A nanobody against a lamprey thioredoxin domain, one candidate at a time

The starting design is a 118-residue nanobody that sits against a thioredoxin domain-containing protein from lampreys (Petromyzontidae), touching it with all three CDR loops and part of its framework. Structures and outcomes here are computed rather than measured, with each change in binding reflecting how a structure prediction model rates that variant's interface. Residues are numbered sequentially along each chain, not by an antibody scheme.

Target sequence: VTFYFSSQSDFDEIKGCAGSRLIILFFTAKWCGPCQQIKEPYHTMAEKEEYNAVFCEVDVDEAADLLSSFGINCMPTFVFFKDGIQLEKLEGGSQGNLRKRIEKYE

Starting nanobody: QVQLVESGGGLVQPGGSLRLSCAASGFTFSGAWMNWYRQVPGQGLEWVTSISSDGSTRYADSVKGRFTVSRDNPKSTVSLQMNSLKPEDTGVYYCMAVEIGSIYHLHWGQGTQVTVSS

Folding the sequences together gives this model.
Amino acid sequence: VTFYFSSQSDFDEIKGCAGSRLIILFFTAKWCGPCQQIKEPYHTMAEKEEYNAVFCEVDVDEAADLLSSFGINCMPTFVFFKDGIQLEKLEGGSQGNLRKRIEKYE
Amino acid sequence: QVQLVESGGGLVQPGGSLRLSCAASGFTFSGAWMNWYRQVPGQGLEWVTSISSDGSTRYADSVKGRFTVSRDNPKSTVSLQMNSLKPEDTGVYYCMAVEIGSIYHLHWGQGTQVTVSS
């Protein structure tokens, strides 16, 4: 299941609910073609591939202040968190690179 | 080096008008999507308007009908005409460029202050 959020308080709530699970933040926008291309694979990973992770989406048109908070300079960008610690920012829309990171950190 | 420089901010009475300008350099301006955001005191950063490379525009509901975004590709500038200004329009206005490619790069200006007060 993919979680959508638009504020820092929403992210704080997700951190509380995730426990020790990996949290993935997918920074996306509908005007971002490469973002849209990886969106369905991302949803498939979230719903059907049984990773021990919390899959989130952040629409930058609705959550512009989070771009600054997470230092997002390009899109798509995936941010990986575990136990309140940011592990990595992955820039670009490579499904293979995304899977590798999820498997590494989960 | 990419630079975005906003100008045209200031103090204006409610109901007044301002025209903001953003001068861009360091990237291919004509292919970029240009955006205006604002940071309202005590609140977060809010999207205001966008103008795509082909000139298509979008507006936040709160400014629709009052604000008009435009671009001048030969001069590498984007402008924001703000009419019928309200106190809630007060904030720091930022120009943001989306450089289109295999990934999209985001570039931010330094901001210009708009204050709407009687």

CDR3 makes most of the contacts. Its Tyr104 lies against the target's Trp31, Cys32 and Pro34 and hydrogen-bonds to the backbones of Gly33 and Met75. The binder's Ile103 and His105 flank it, both touching the target's Cys74, while Leu106 rests against the target's Leu67 and Asn73 and pairs its backbone with that of Asn73.

Elsewhere, the binder's Trp33 (CDR1) and Val98 (CDR3) meet the target's Trp31, and Arg58 (CDR2) forms a salt bridge with the target's Asp61. Framework residues Tyr37 and Leu45 touch the target's helical Ala64, with Leu45 also reaching Asp65. This is our initial working design, the best so far, on which candidates are built.

The first candidate combines G101F and Y104F in CDR3. Should the binder carry both, its predicted affinity for the target will fall, so the working design stays. Gly101 only grazed the target's Pro34, whereas Tyr104 was closely engaged, and the model cannot place the variant reliably. Phenylalanine keeps the ring at 104 but lacks the hydroxyl that presumably bonds to the target's Gly33. Added bulk at 101 could equally be responsible.

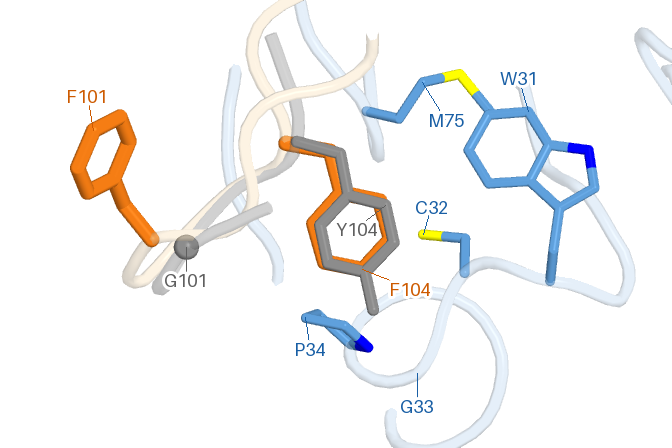
Y104F and G101F near the target's Trp31, Cys32, Gly33, Pro34 and Met75, with old side chains gray, new ones orange and target residues blue. Throughout, dashed lines are the polar contacts of just the one model drawn; the text follows the consensus of the predictions, so the two can differ.

The binder with Y104R is expected to bind the target less avidly than the working design, and is set aside. Its position on the target becomes uncertain. Arginine can donate hydrogen bonds, but a flexible, charged chain is probably a poor substitute for a flat ring against the target's largely nonpolar Trp31, Cys32 and Pro34.

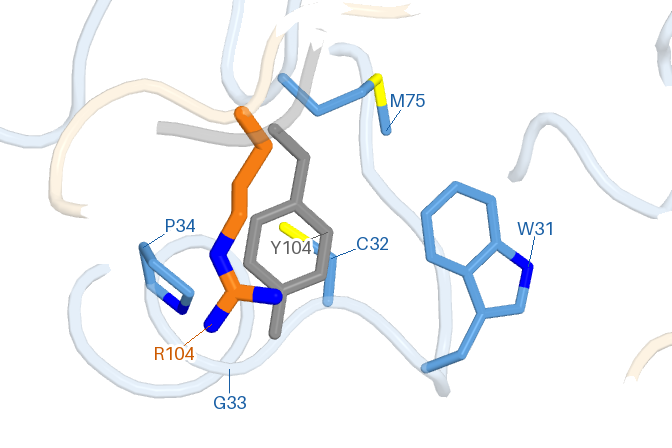
Y104R beside the target's Trp31, Cys32, Gly33, Pro34 and Met75.

Next comes H105Q. This binder is predicted to bind about as strongly as the working design, which remains in place. His105 lay against the target's Cys74, while glutamine only brushes Asn73 and Cys74. Since that contact can loosen without a clear cost, the histidine ring probably contributes little.

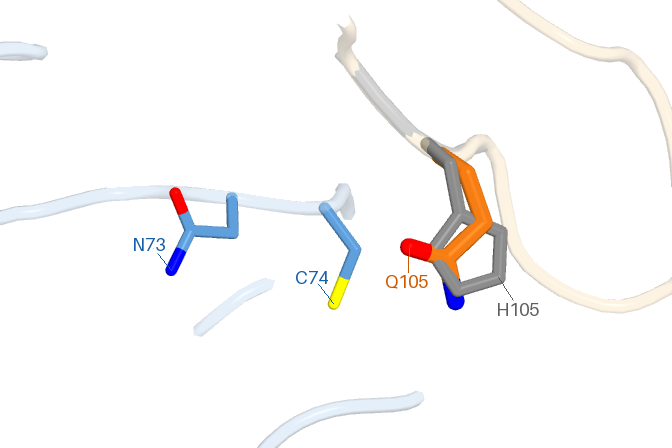
H105Q beside the target's Asn73 and Cys74.

With Y104L and L106S together, the modelled interaction is disfavoured, and neither change is kept. No dependable arrangement of the complex emerges. Leucine at 104 lacks the ring and hydroxyl that faced the target's Trp31 to Pro34 stretch, and serine at 106 offers far less nonpolar surface to the target's Leu67. Either loss could account for the result.

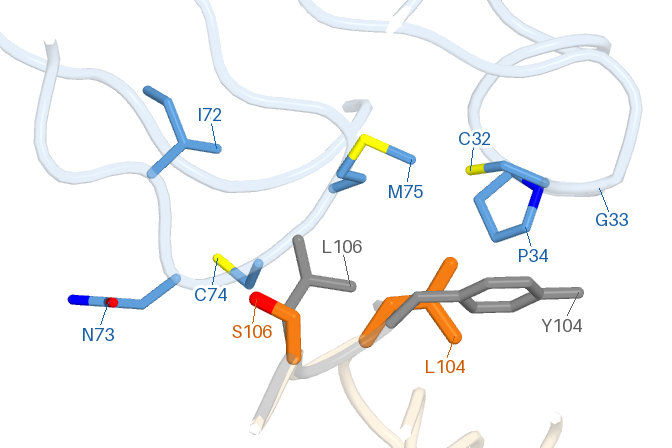
Y104L and L106S, laid onto the earlier design's pose, near the target's Cys32 to Pro34 and Ile72 to Met75.

Should the binder carry L106P, its computed affinity will drop, so leucine stays. Leu106 supplied both side-chain packing and a backbone hydrogen bond with the target's Asn73, and the proline variant has no trustworthy placement. Proline lacks an amide hydrogen and constrains the backbone, so it may disrupt that pairing as well as shortening the reach toward the target's Leu67.

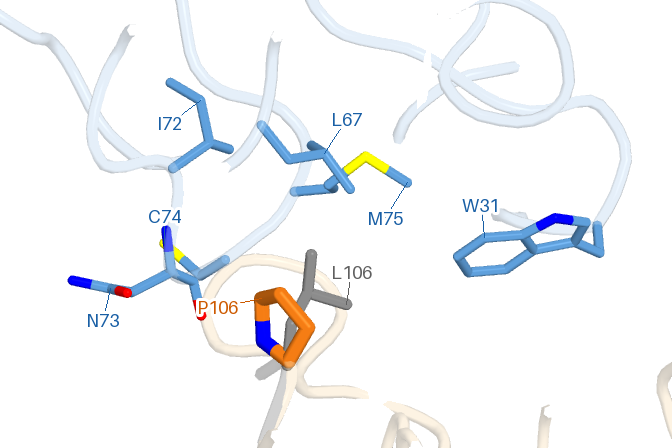
L106P, laid onto the earlier design's pose, near the target's Leu67 and Ile72 to Met75.

The binder with I103F and Y104L should, by prediction, bind less avidly than the working design, and is dropped. Ile103 touched the target's Cys74, but the model is unsure where the variant sits. A ring at 103 does not appear to compensate for removing the one at 104, although the pair cannot tell us what I103F would do alone.

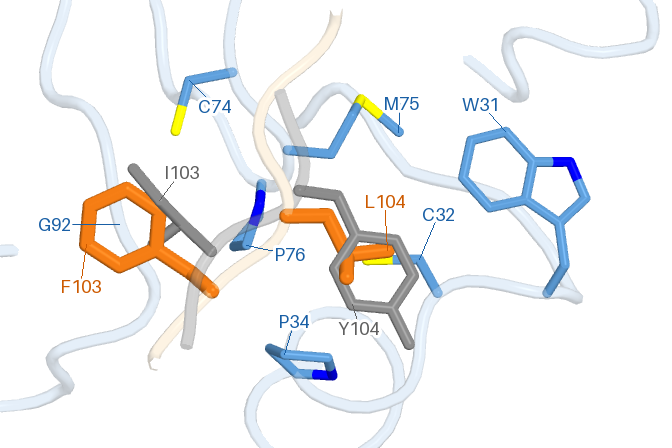
Y104L and I103F near the target's Trp31, Cys32, Pro34, Cys74, Met75, Pro76 and Gly92.

Another candidate pairs S102M with L106E. It is predicted to bind more weakly, leaving the working design unchanged. Ser102 had only a glancing contact with the target's Pro34, and the new complex is too uncertain to read. Glutamate would put a charge where leucine met the target's nonpolar Leu67, a plausible penalty, but methionine's share is unknown.

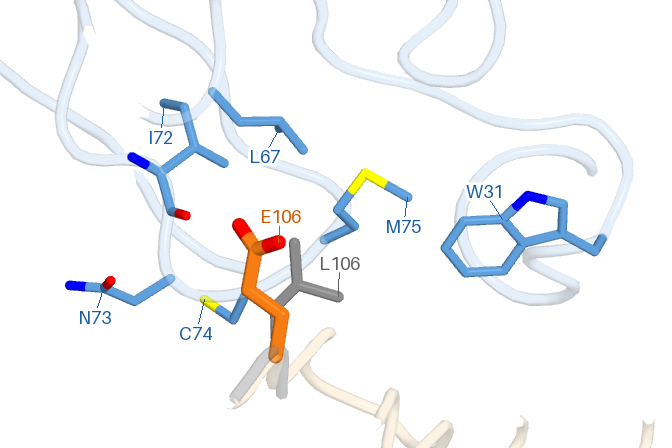
L106E, laid onto the earlier design's pose, near the target's Leu67 and Ile72 to Met75.

Under Y104M, the computed interaction is disfavoured, and tyrosine is retained. Again the model finds no convincing fit. Methionine is uncharged and hydrophobic, so greasiness alone seems insufficient here. Taken with the arginine result, this suggests that the surface around the target's Trp31, Gly33 and Pro34 favors tyrosine's shape, its hydroxyl, or both.

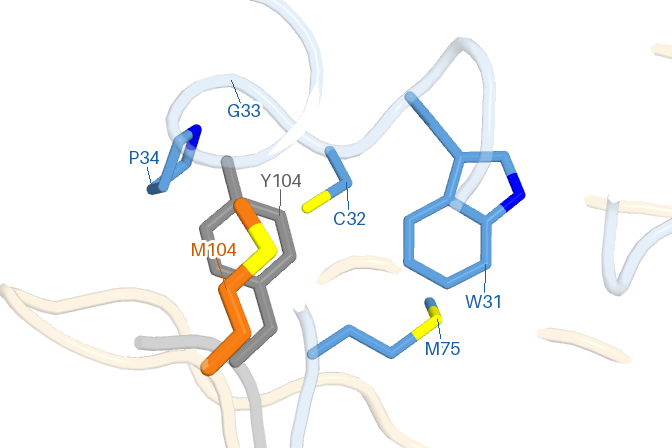
Y104M beside the target's Trp31, Cys32, Gly33, Pro34 and Met75.

Should the binder carry H105L, its predicted affinity will hold roughly steady, and the working design stands. Like glutamine, leucine trades histidine's contact with the target's Cys74 for a light touch on Asn73 and Cys74. A polar and a nonpolar replacement behave alike, as one would expect of a side chain at the margin of the interface.

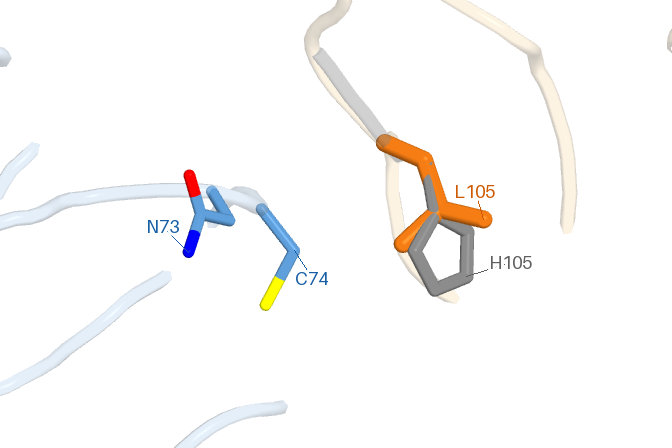
H105L beside the target's Asn73 and Cys74.

The binder with W33M, in CDR1, is expected to bind far more avidly, and it becomes the working design. Methionine lies against the target's Trp31, just as tryptophan did. The new contacts appear in CDR3, where Ile103 now reaches the target's Glu91 and Gly92. Perhaps a slimmer, more flexible side chain lets the whole binder settle better, though the contacts alone do not explain so large a gain.

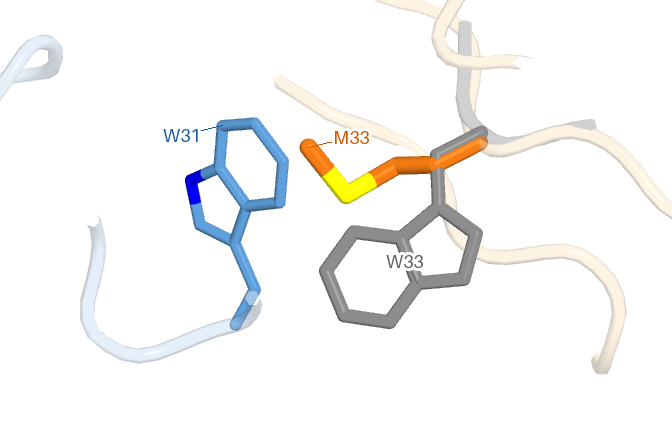
W33M beside the target's Trp31.

On that background come H105L and L106F. This binder is predicted to bind more strongly, and both changes enter the working design. Leu106 was touching the target's Leu67, Asn73 and Met75. Phenylalanine covers Ile72, Asn73, Cys74 and Met75 and preserves the backbone bond with Asn73. Leu105 only skims the target, and Ile103 loses its contact with the target's Gly92. Because H105L alone was neutral earlier, the broader ring on this mostly nonpolar patch is the likelier source of the gain, although L106F is not tested alone.

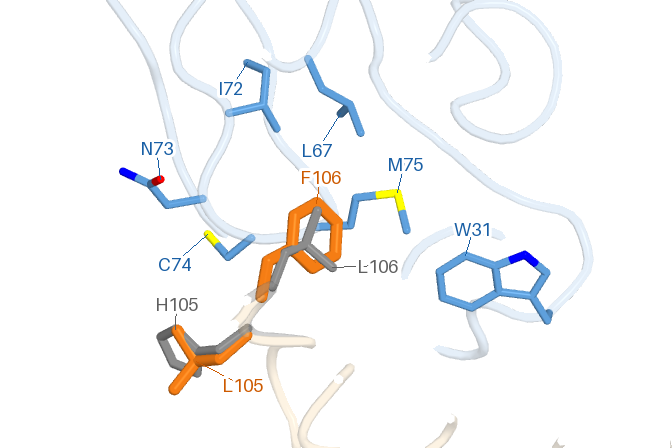
L106F and H105L near the target's Trp31, Leu67 and Ile72 to Met75.

With Y104R and L105I, the modelled interaction is strongly disfavoured, and both are discarded. The binder no longer docks in a well-defined way. Leu105 was making little contact, whereas Tyr104 still held its packing and both hydrogen bonds. Arginine had already been costly alone, making it the main suspect, but an effect of the branched isoleucine cannot be excluded.

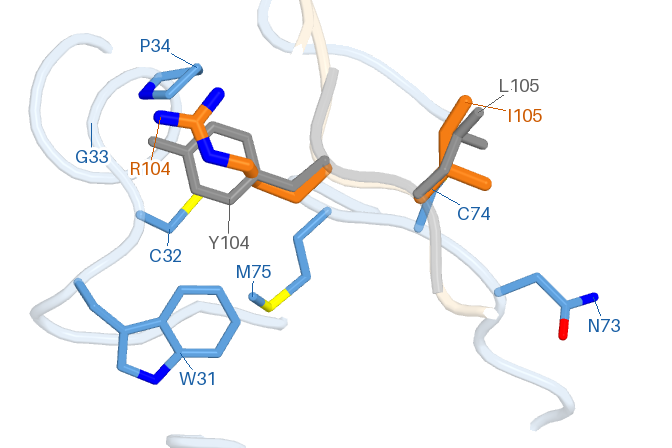
Y104R and L105I near the target's Trp31 to Pro34 and Asn73 to Met75.

Should the binder carry S102G, its computed affinity will decline, so serine stays. Both residues merely graze the target's Pro34, and the contacts offer no explanation. One possibility is that glycine makes CDR3 more flexible and less able to hold its binding shape.

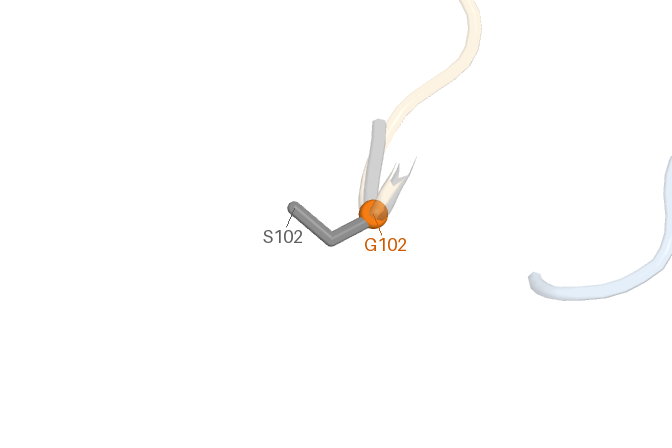
S102G, with no target residue close enough to be drawn.

The binder with F106N is expected to bind far less avidly than the working design, and is not kept. Phe106 spanned the target's Ile72 to Met75, and with asparagine the placement becomes unreliable. Asparagine could in principle make the same backbone bond, so the loss points to a need for a large nonpolar side chain. That also fits the earlier serine, glutamate and proline candidates.

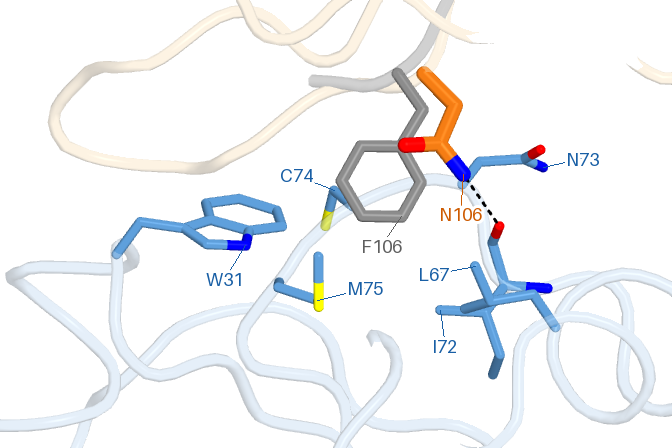
F106N near the target's Trp31, Leu67 and Ile72 to Met75.

Now consider S52F in CDR2. This binder is predicted to bind more strongly, and it takes over as the working design. Ser52 had no consistent contact with the target, but phenylalanine reaches the target's Trp31. The ring probably covers more of that tryptophan's nonpolar surface, adding to the contacts from the binder's Met33, Val98 and Tyr104.

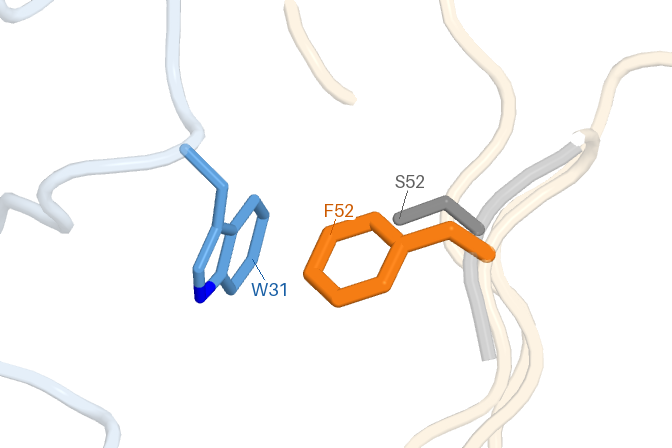
S52F beside the target's Trp31.

Under R58V, the computed interaction is heavily disfavoured, so arginine remains. The salt bridge with the target's Asp61 disappears, and valine finds no lasting contact in its place. Short and uncharged, it has neither the reach nor the chemistry to partner a carboxylate.

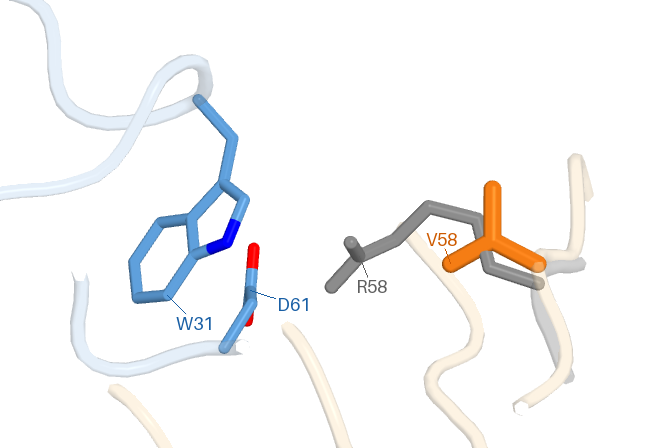
R58V near the target's Trp31 and Asp61.

Should the binder carry R58H, its predicted affinity will fall, and the working design again stays. Histidine does not engage the target's Asp61, and the binder's Leu45 also loses contact with the target's Asp65. Histidine is shorter than arginine and mostly uncharged at neutral pH, which probably explains why it cannot take over the salt bridge.

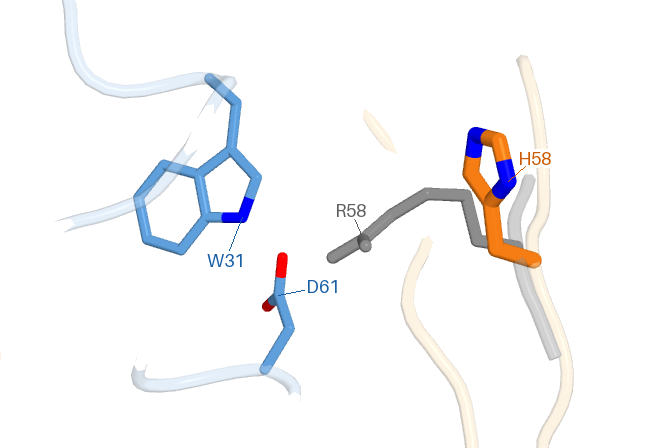
R58H near the target's Trp31 and Asp61.

The binder with R58P is expected to bind less avidly than the working design, and is set aside. The bridge to the target's Asp61 is gone, and the binder's Leu45 loses both its packing and its backbone hydrogen bond with the target's Asp65. The missing salt bridge is the likely common cost of all three replacements, though the contacts do not explain why valine fares worst.

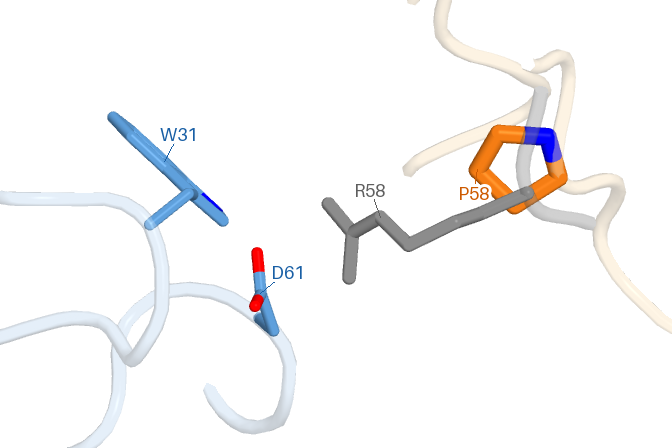
R58P near the target's Trp31 and Asp61.

The best design overall carries W33M, S52F, H105L and L106F. It is predicted to bind far better than the start, and the model is confident of its interface.

Final nanobody: QVQLVESGGGLVQPGGSLRLSCAASGFTFSGAMMNWYRQVPGQGLEWVTSIFSDGSTRYADSVKGRFTVSRDNPKSTVSLQMNSLKPEDTGVYYCMAVEIGSIYLFHWGQGTQVTVSS

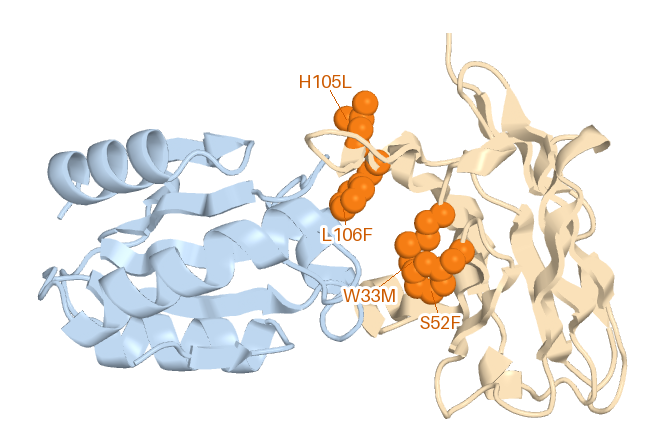
The whole final complex, with the target pale blue, the binder pale orange and side chains that differ from the start as orange spheres.

For this target, the predictions favor a binder that surrounds the target's Trp31 with nonpolar side chains: methionine in preference to tryptophan at 33, phenylalanine at 52, and the existing Val98. They favor tyrosine at 104, lying against the target's Trp31, Cys32 and Pro34 and bonding to the backbones of Gly33 and Met75. Position 106 does best with a large hydrophobe, here phenylalanine, which in the final model covers the target's Leu67 and Ile72 to Met75 while pairing its backbone with Asn73. Arginine at 58 supplies the long, positive partner for the target's Asp61.

Around this core, the binder's Ile103 touches the target's Cys74, and framework residues Tyr37, Leu45 and Trp108 meet the helical patch of Ala64, Asp65 and Leu67, though their preferences are not tested individually. Position 105 accepts histidine, glutamine or leucine. The predictions argue against replacing Tyr104 or Arg58, against glycine at 102, and against proline or small, polar or charged side chains at 106.